# A minibinder against a haloacid dehalogenase

An isoleucine on a surface helix marked the binding site on the target, a haloacid dehalogenase from Thermodesulfobacteriales. Its helix mixed nonpolar and charged side chains and led into a loop and a strand.

Target sequence: MSANFKWVTFDCYGTLIDWETGILKALKPILSPLALEDKEILNLYARFESEAEKTWKPYREILKEVARKFFEYFSLKVKPEKEDVLWRSLPGWPPFPEVKEALINLKKAGFKLAIISNVDNDLLAKSIIQMGVSFDTLVTAEDARCYKPGKAIFELAEKRLKVKPEAIFHVAQSLFHDIAPAKKRSWTTCWVKRPDRDTFGATPPAEARPDFIVSNLREVITKIS

Starting minibinder, 63 residues: VTPEDLKHLSPEDRDFYRTLARLAAAGEAELVIQAIRLTIKAAEGLPSGEVWKKFLAEVQAAQ

This is the structural model for those sequences.
Amino acid sequence: MSANFKWVTFDCYGTLIDWETGILKALKPILSPLALEDKEILNLYARFESEAEKTWKPYREILKEVARKFFEYFSLKVKPEKEDVLWRSLPGWPPFPEVKEALINLKKAGFKLAIISNVDNDLLAKSIIQMGVSFDTLVTAEDARCYKPGKAIFELAEKRLKVKPEAIFHVAQSLFHDIAPAKKRSWTTCWVKRPDRDTFGATPPAEARPDFIVSNLREVITKIS
Amino acid sequence: VTPEDLKHLSPEDRDFYRTLARLAAAGEAELVIQAIRLTIKAAEGLPSGEVWKKFLAEVQAAQ
């Protein structure tokens, strides 16, 4: 007996959009004299972003603070407009190569698709255009005035999806932002663990027990069917 | 949407408008409508928001 899922819900950055490539491309021109490894940069990004998100402000202000934290941490003397480097780069952060096809196949299989993302609405519009696929529902931290893993954004998502938790199949790379809180809400969880990426990527460490594990978005349909 | 309307948009937003207009002309109306709606939410209360609403109406009318 297959579960009766109605919705496939997605984290965006790290799951659909390769934000690690985008973050590194944006920061390395400024950080390159320090010869930092990619993992070091992404670990610091995860720390600085989660620290900044403890206080509500729009995501572009979060990203300005993250850039500023990098400059302060390494005592870099940069022009003030370099604080914008991350949020200005975000519209160009690419989707993972299999994402468009995978989303189309899920739509063809009859699932409704949603995004639940720590982002501003206008920035998400840019990323949606990059992916080339529309969603049935979009839920942002801006809408909820709350960042994942806070409960308010998940509560808003449940309100908009209008189904019981058992009908939700949540797909995400982040154990911290997505898998752990979705498990607590009795959503079915699918962790995207890409073999060529570190376990936590650009997110804080966390422990969680996902219901399913996939290596890329193409595999999702084999788990939900 | 006219050239005068676009003066209310930043250079980056003018580029985005043109991207969306090309996609709409290429038959991607559903995708474009979704992107415009997100953009309107971010522009609430601003003169730029009225430009995006006008564009949304044009894309919907062409359906």

All complexes described here were computed models, and the binding outcomes were predictions drawn from them rather than measurements.

That isoleucine, target Ile129, was surrounded by Phe16, Leu20 and Leu23 from the binder's second helix and Leu31 and Ala35 from its third. Each step made one swap in the template, meaning the best binder design up to that point.

## 1. Ile33 to Met

With Ile33 swapped for Met, predicted binding showed a gain over the starting template. Neither side chain at this third-helix position held a steady contact with the target, and binder Glu30 lost its hydrogen bond to target Ser134. The contacts therefore did not explain the gain. Met33 was carried forward.

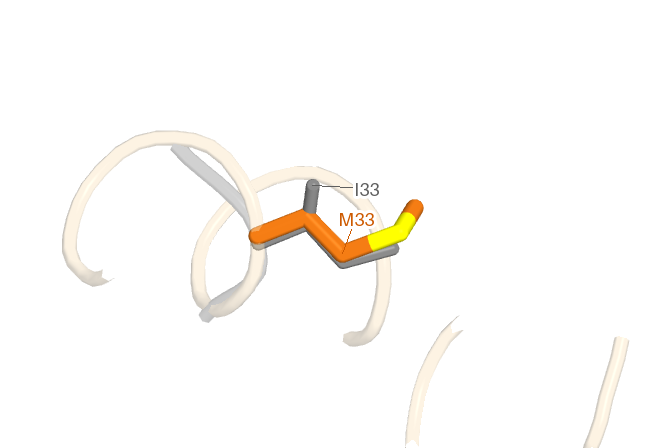
Ile33 to Met, with the old side chain gray and the new one orange; target residues, blue in the close-ups, were too distant to be drawn here. Here and below, any dashes link polar atoms that lie close in one sampled model; the description keeps to bonds found in a majority of the models.

## 2. Gln34 to Trp

Swapping Gln34 to Trp severely undermined the modelled interaction. From the third helix, glutamine had rested against target Ser134, Phe135 and Leu138 and hydrogen-bonded to the Phe135 backbone. Tryptophan kept such a bond but lay against Asp136, Thr137 and Leu138, while binder Leu31 lost target Val133. The bulky ring probably disturbed the fit along the loop, and Gln34 stayed.

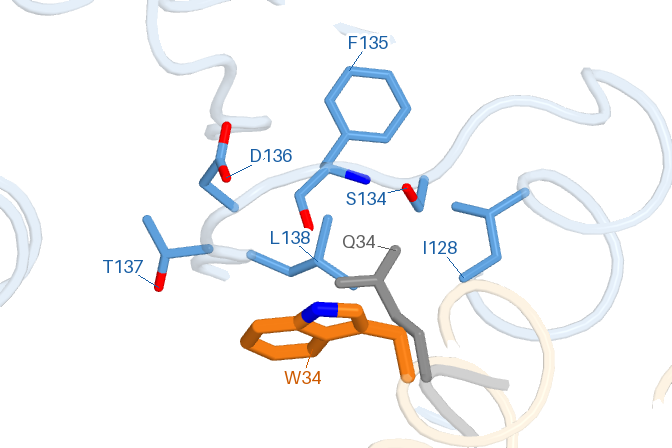
Gln34 to Trp, beside target Ile128 and the stretch from Ser134 to Leu138.

## 3. Ala35 to Met

The binder with Ala35 changed to Met was expected to bind far less avidly than the template. Alanine had touched target Ile129, whereas methionine also reached Ala125 and Ile128. Binder Leu31 shifted from target Val133 to Ser134. The longer side chain may have wedged apart closely fitted helices, so that extra contact meant crowding. Ala35 was kept.

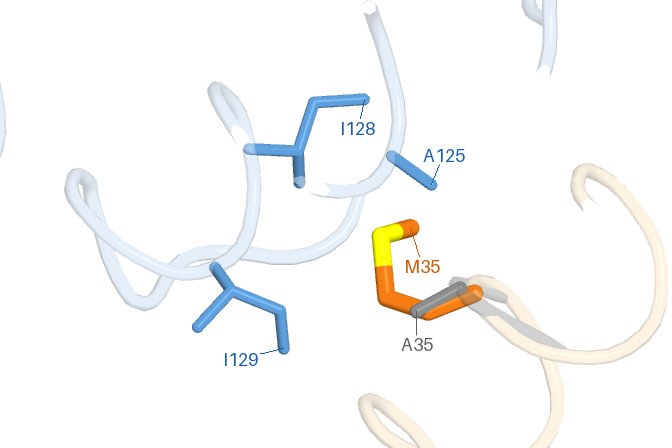
Ala35 to Met, with target Ala125, Ile128 and Ile129.

## 4. Glu12 to Asp

For Glu12 to Asp, predicted affinity was essentially unaltered. Both acids formed a salt bridge from the second helix to target Arg88, whose long, flexible side chain could presumably accommodate a shorter partner. The template retained Glu12.

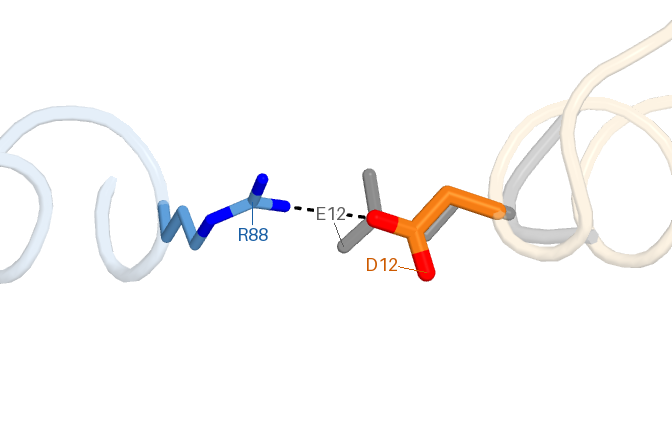
Glu12 to Asp, with target Arg88.

## 5. Leu38 to Arg

When Leu38 was changed to Arg, the computed complex was weaker. This third-helix leucine had nestled among target Asn121, Leu124, Ala125 and Leu138. Arginine gained a hydrogen bond to Asn121 and a salt bridge with Asp143, but gave up Leu124 and Ala125 and approached the like charge of target Arg160. The polar gains apparently did not cover these costs, and the swap was dropped.

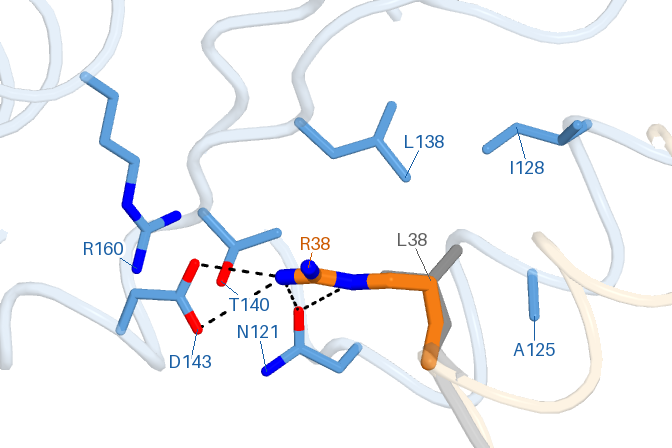
Leu38 to Arg, among target residues including Asn121, Leu138, Asp143 and Arg160.

## 6. Leu38 to His

For the Leu38 to His variant, predicted binding showed a loss relative to the template. Histidine still met target Asn121 and Leu138 but, like arginine, missed Leu124 and Ala125. Binder Phe16 also lost touch with target Ala125. A flat, polar ring seemed a poor substitute for a branched hydrocarbon, and Leu38 remained.

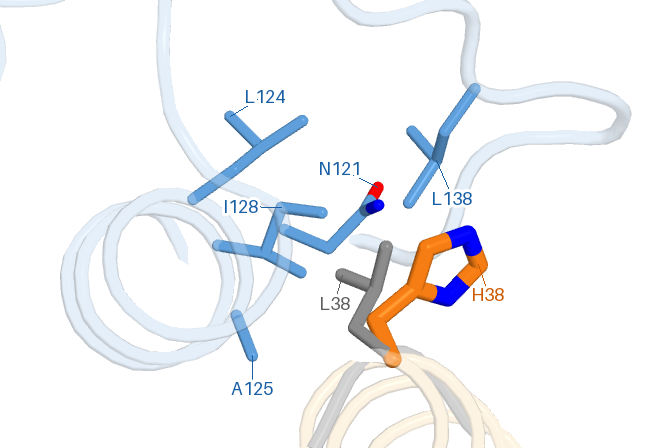
Leu38 to His, with target Asn121, Leu124, Ala125, Ile128 and Leu138.

## 7. Glu30 to Lys

The swap of Glu30 to Lys left the modelled interaction largely undisturbed. Either residue, early in the third helix, only grazed target Ser134, which probably explained why reversing the charge mattered so little. Glu30 stayed in the template.

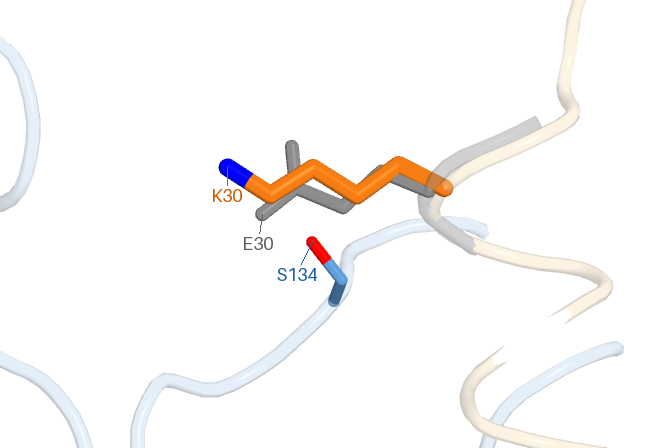
Glu30 to Lys, with target Ser134.

## 8. Ala43 to Phe

With Ala43 changed to Phe, the binder was predicted to bind more avidly than the template. Alanine, farther along the third helix, had made no steady target contact, and phenylalanine just brushed target Asp122. A salt bridge also formed between binder Asp13 and target Lys126. That bridge had appeared in the unsuccessful steps 3, 5 and 6 too, so the contacts offered only a partial explanation. Phe43 joined the template.

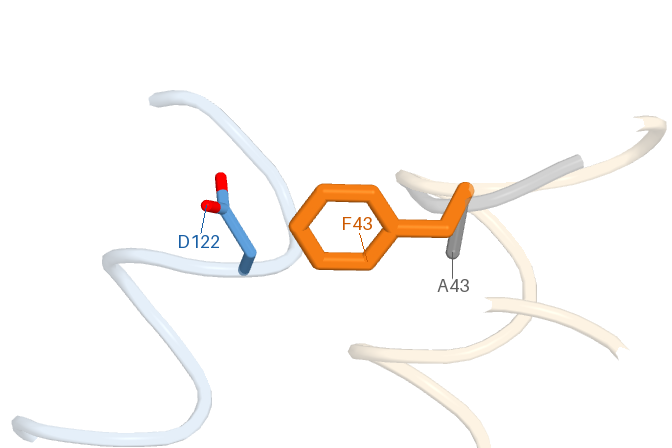
Ala43 to Phe, with target Asp122.

## 9. Gln34 to Leu

For Gln34 to Leu, computed affinity was compromised. Leucine preserved the contacts with target Ser134, Phe135 and Leu138 and added Ile128, but its side chain could not hydrogen-bond to the Phe135 backbone. Covering a polar backbone group without offering it a partner was the likely penalty. Gln34 was retained.

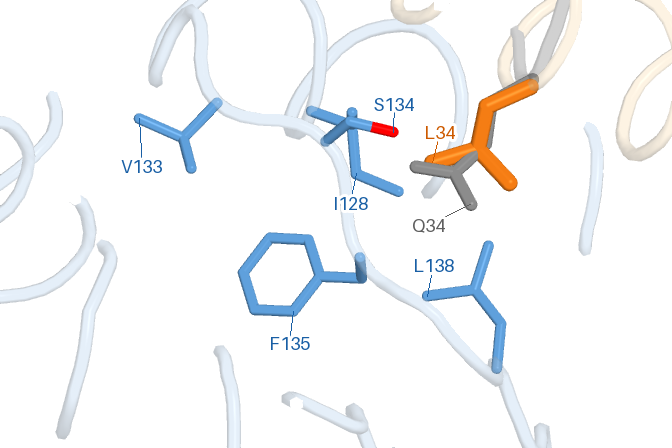
Gln34 to Leu, with target Ile128, Val133, Ser134, Phe135 and Leu138.

## 10. Phe16 to Thr

When Phe16 was replaced by Thr, the predicted complex was much weaker. The ring had spanned target Ala125, Lys126 and Ile129, while threonine scarcely reached the latter two. Binder Leu23 and Leu31 also lost target Ile129, and Leu31 lost Val133, suggesting that the ring helped seat the whole nonpolar cluster. The template kept Phe16.

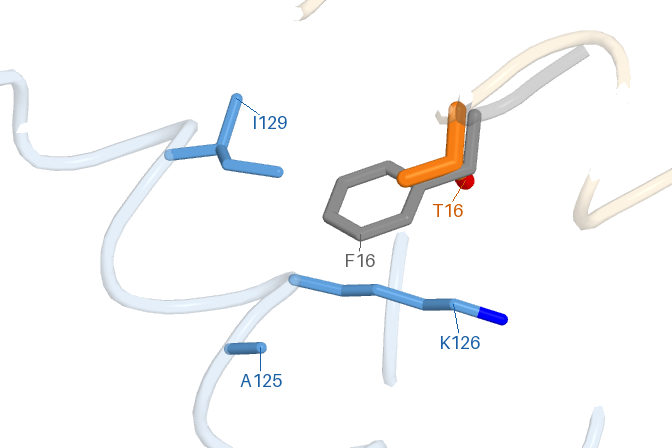
Phe16 to Thr, with target Ala125, Lys126 and Ile129.

## 11. Thr39 to Met

For the Thr39 to Met variant, modelled binding showed a large gain over the template. Threonine had only skimmed target Ala125 from the third helix. Methionine lay against Asp122, Ala125 and Lys126, its flexible chain plausibly filling open space along their hydrocarbon portions. Binder Leu31, Ala42 and Phe43 also settled against target Ser134, Asn121 and Asp122, respectively. Met39 was carried forward.

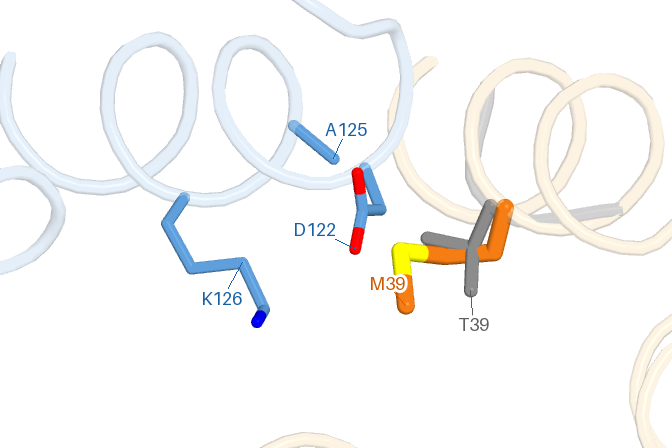
Thr39 to Met, with target Asp122, Ala125 and Lys126.

## 12. Leu38 to Phe

Changing Leu38 to Phe greatly undermined the predicted interaction. The ring kept target Asn121 and Leu138 and reached Thr140, but left Leu124 and Ala125, as arginine and histidine had. Binder Met39 lost target Lys126, and binder Lys41 no longer leaned on target Asn121. This hollow appeared to need the shape of leucine as well as its nonpolar character. Leu38 stayed.

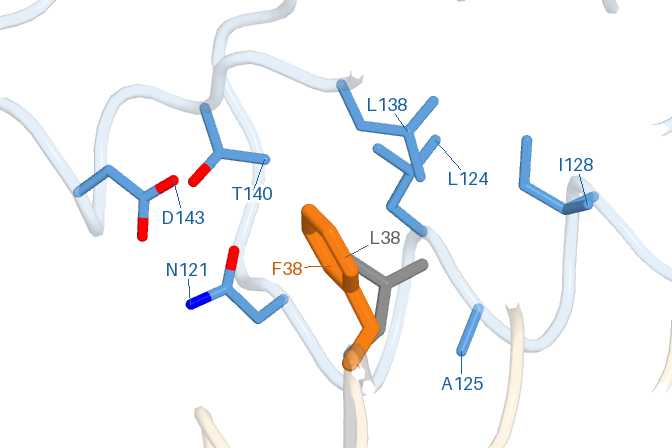
Leu38 to Phe, among target residues including Asn121, Leu124, Ala125, Leu138 and Thr140.

## 13. Asp13 to Glu

The binder with Asp13 swapped for Glu was expected to bind less avidly than the template. On the second helix, aspartate had paired with target Lys126 despite the nearby negative charge of target Asp122. Glutamate held no steady contact, and binder Met39 also lost Lys126. The extra methylene probably carried the charge out of position, and Asp13 was kept.

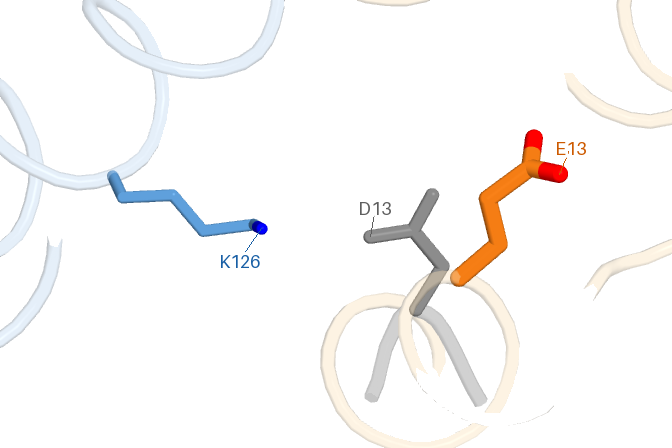
Asp13 to Glu, with target Lys126.

## 14. Lys41 to Ala

For Lys41 to Ala, predicted affinity was about the same. This third-helix lysine had touched target Asn121 and formed a salt bridge with Asp143, close to the positive Arg160. Alanine kept only the Asn121 contact, so the lost attraction and the relieved repulsion may have cancelled. Lys41 remained in the template.

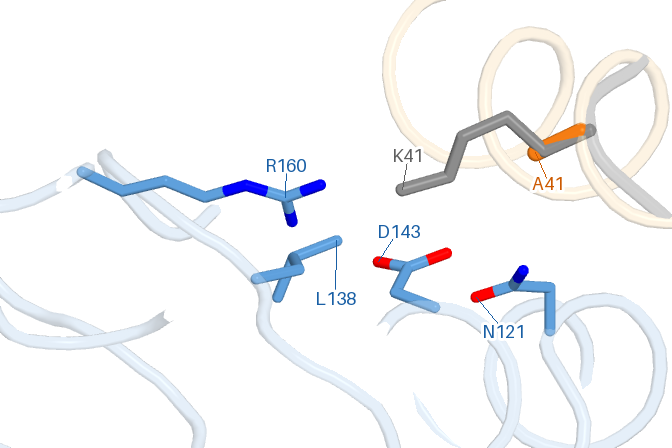
Lys41 to Ala, with target Asn121, Leu138, Asp143 and Arg160.

## 15. Phe16 to Asp

When Phe16 was changed to Asp, the modelled complex was far weaker. Aspartate formed a salt bridge with target Lys126 in place of the ring's broad contact with Ala125, Lys126 and Ile129. As with threonine, binder Leu23 and Leu31 came away from target Ile129. An ion pair apparently could not replace that nonpolar cover, and the swap was discarded.

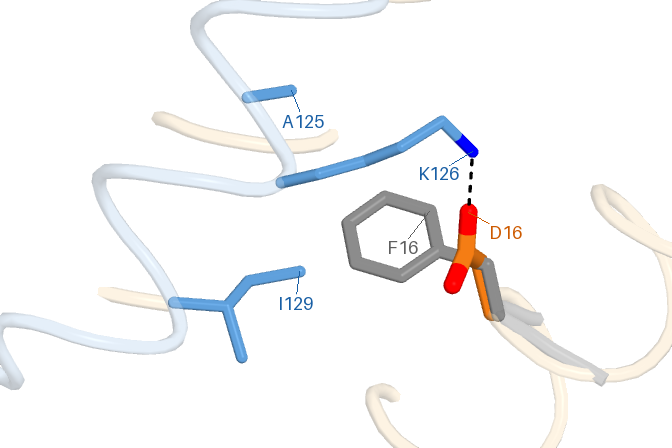
Phe16 to Asp, with target Ala125, Lys126 and Ile129.

## 16. Ala42 to Ile

With Ala42 swapped for Ile, predicted binding showed a large loss relative to the template. Alanine had fitted against target Asn121 and Asp122, but isoleucine met only Asp122. Its third-helix neighbours Met39 and Phe43 lost target Lys126 and Asp122, respectively, as though the branched side chain had propped the helix away. Ala42 was retained.

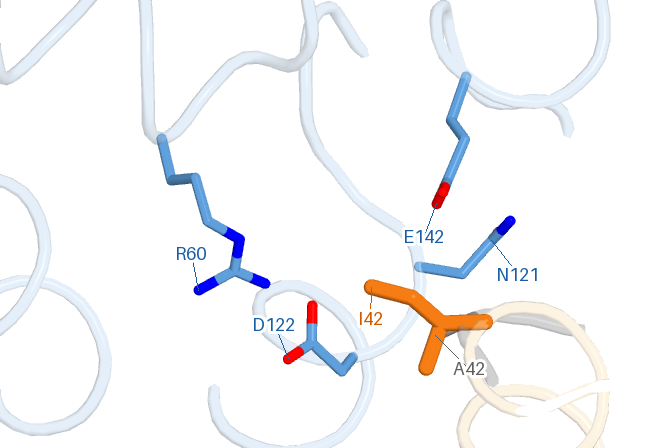
Ala42 to Ile, with target Arg60, Asn121, Asp122 and Glu142.

## The final design and the preferences of the site

The best design overall was the template from step 11, combining Ile33 to Met, Ala43 to Phe and Thr39 to Met. It was predicted to bind far better than the start, and its interface was modelled with confidence.

Final sequence: VTPEDLKHLSPEDRDFYRTLARLAAAGEAELVMQAIRLMIKAFEGLPSGEVWKKFLAEVQAAQ

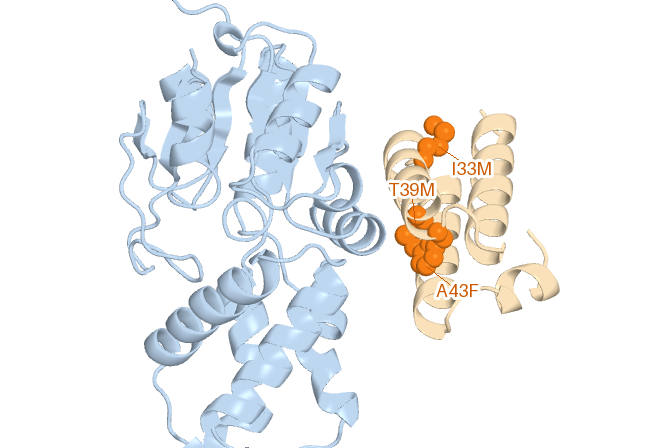
The final complex, with the target pale blue, the binder pale orange and the side chains that differ from the start as orange spheres.

The predictions favored a closely fitted nonpolar face against the target helix. Its anchors were an aromatic Phe16 within the cluster around target Ile129, and a branched Leu38 reaching target Leu124 and Ala125. A long, flexible Met39 beside target Asp122, Ala125 and Lys126 gave the largest predicted gain. Met33 and Phe43 were also favored, for less evident reasons.

Among the binder's polar positions, the models preferred Gln34, hydrogen-bonded to the target Phe135 backbone, and the short Asp13, paired with target Lys126. Positions 12, 30 and 41 each tolerated the one swap tried. The predictions argued against adding bulk at Ala35 or Ala42, placing tryptophan or leucine at position 34, putting a ring at position 38, and trading the nonpolar contacts of Phe16 or Leu38 for a salt bridge.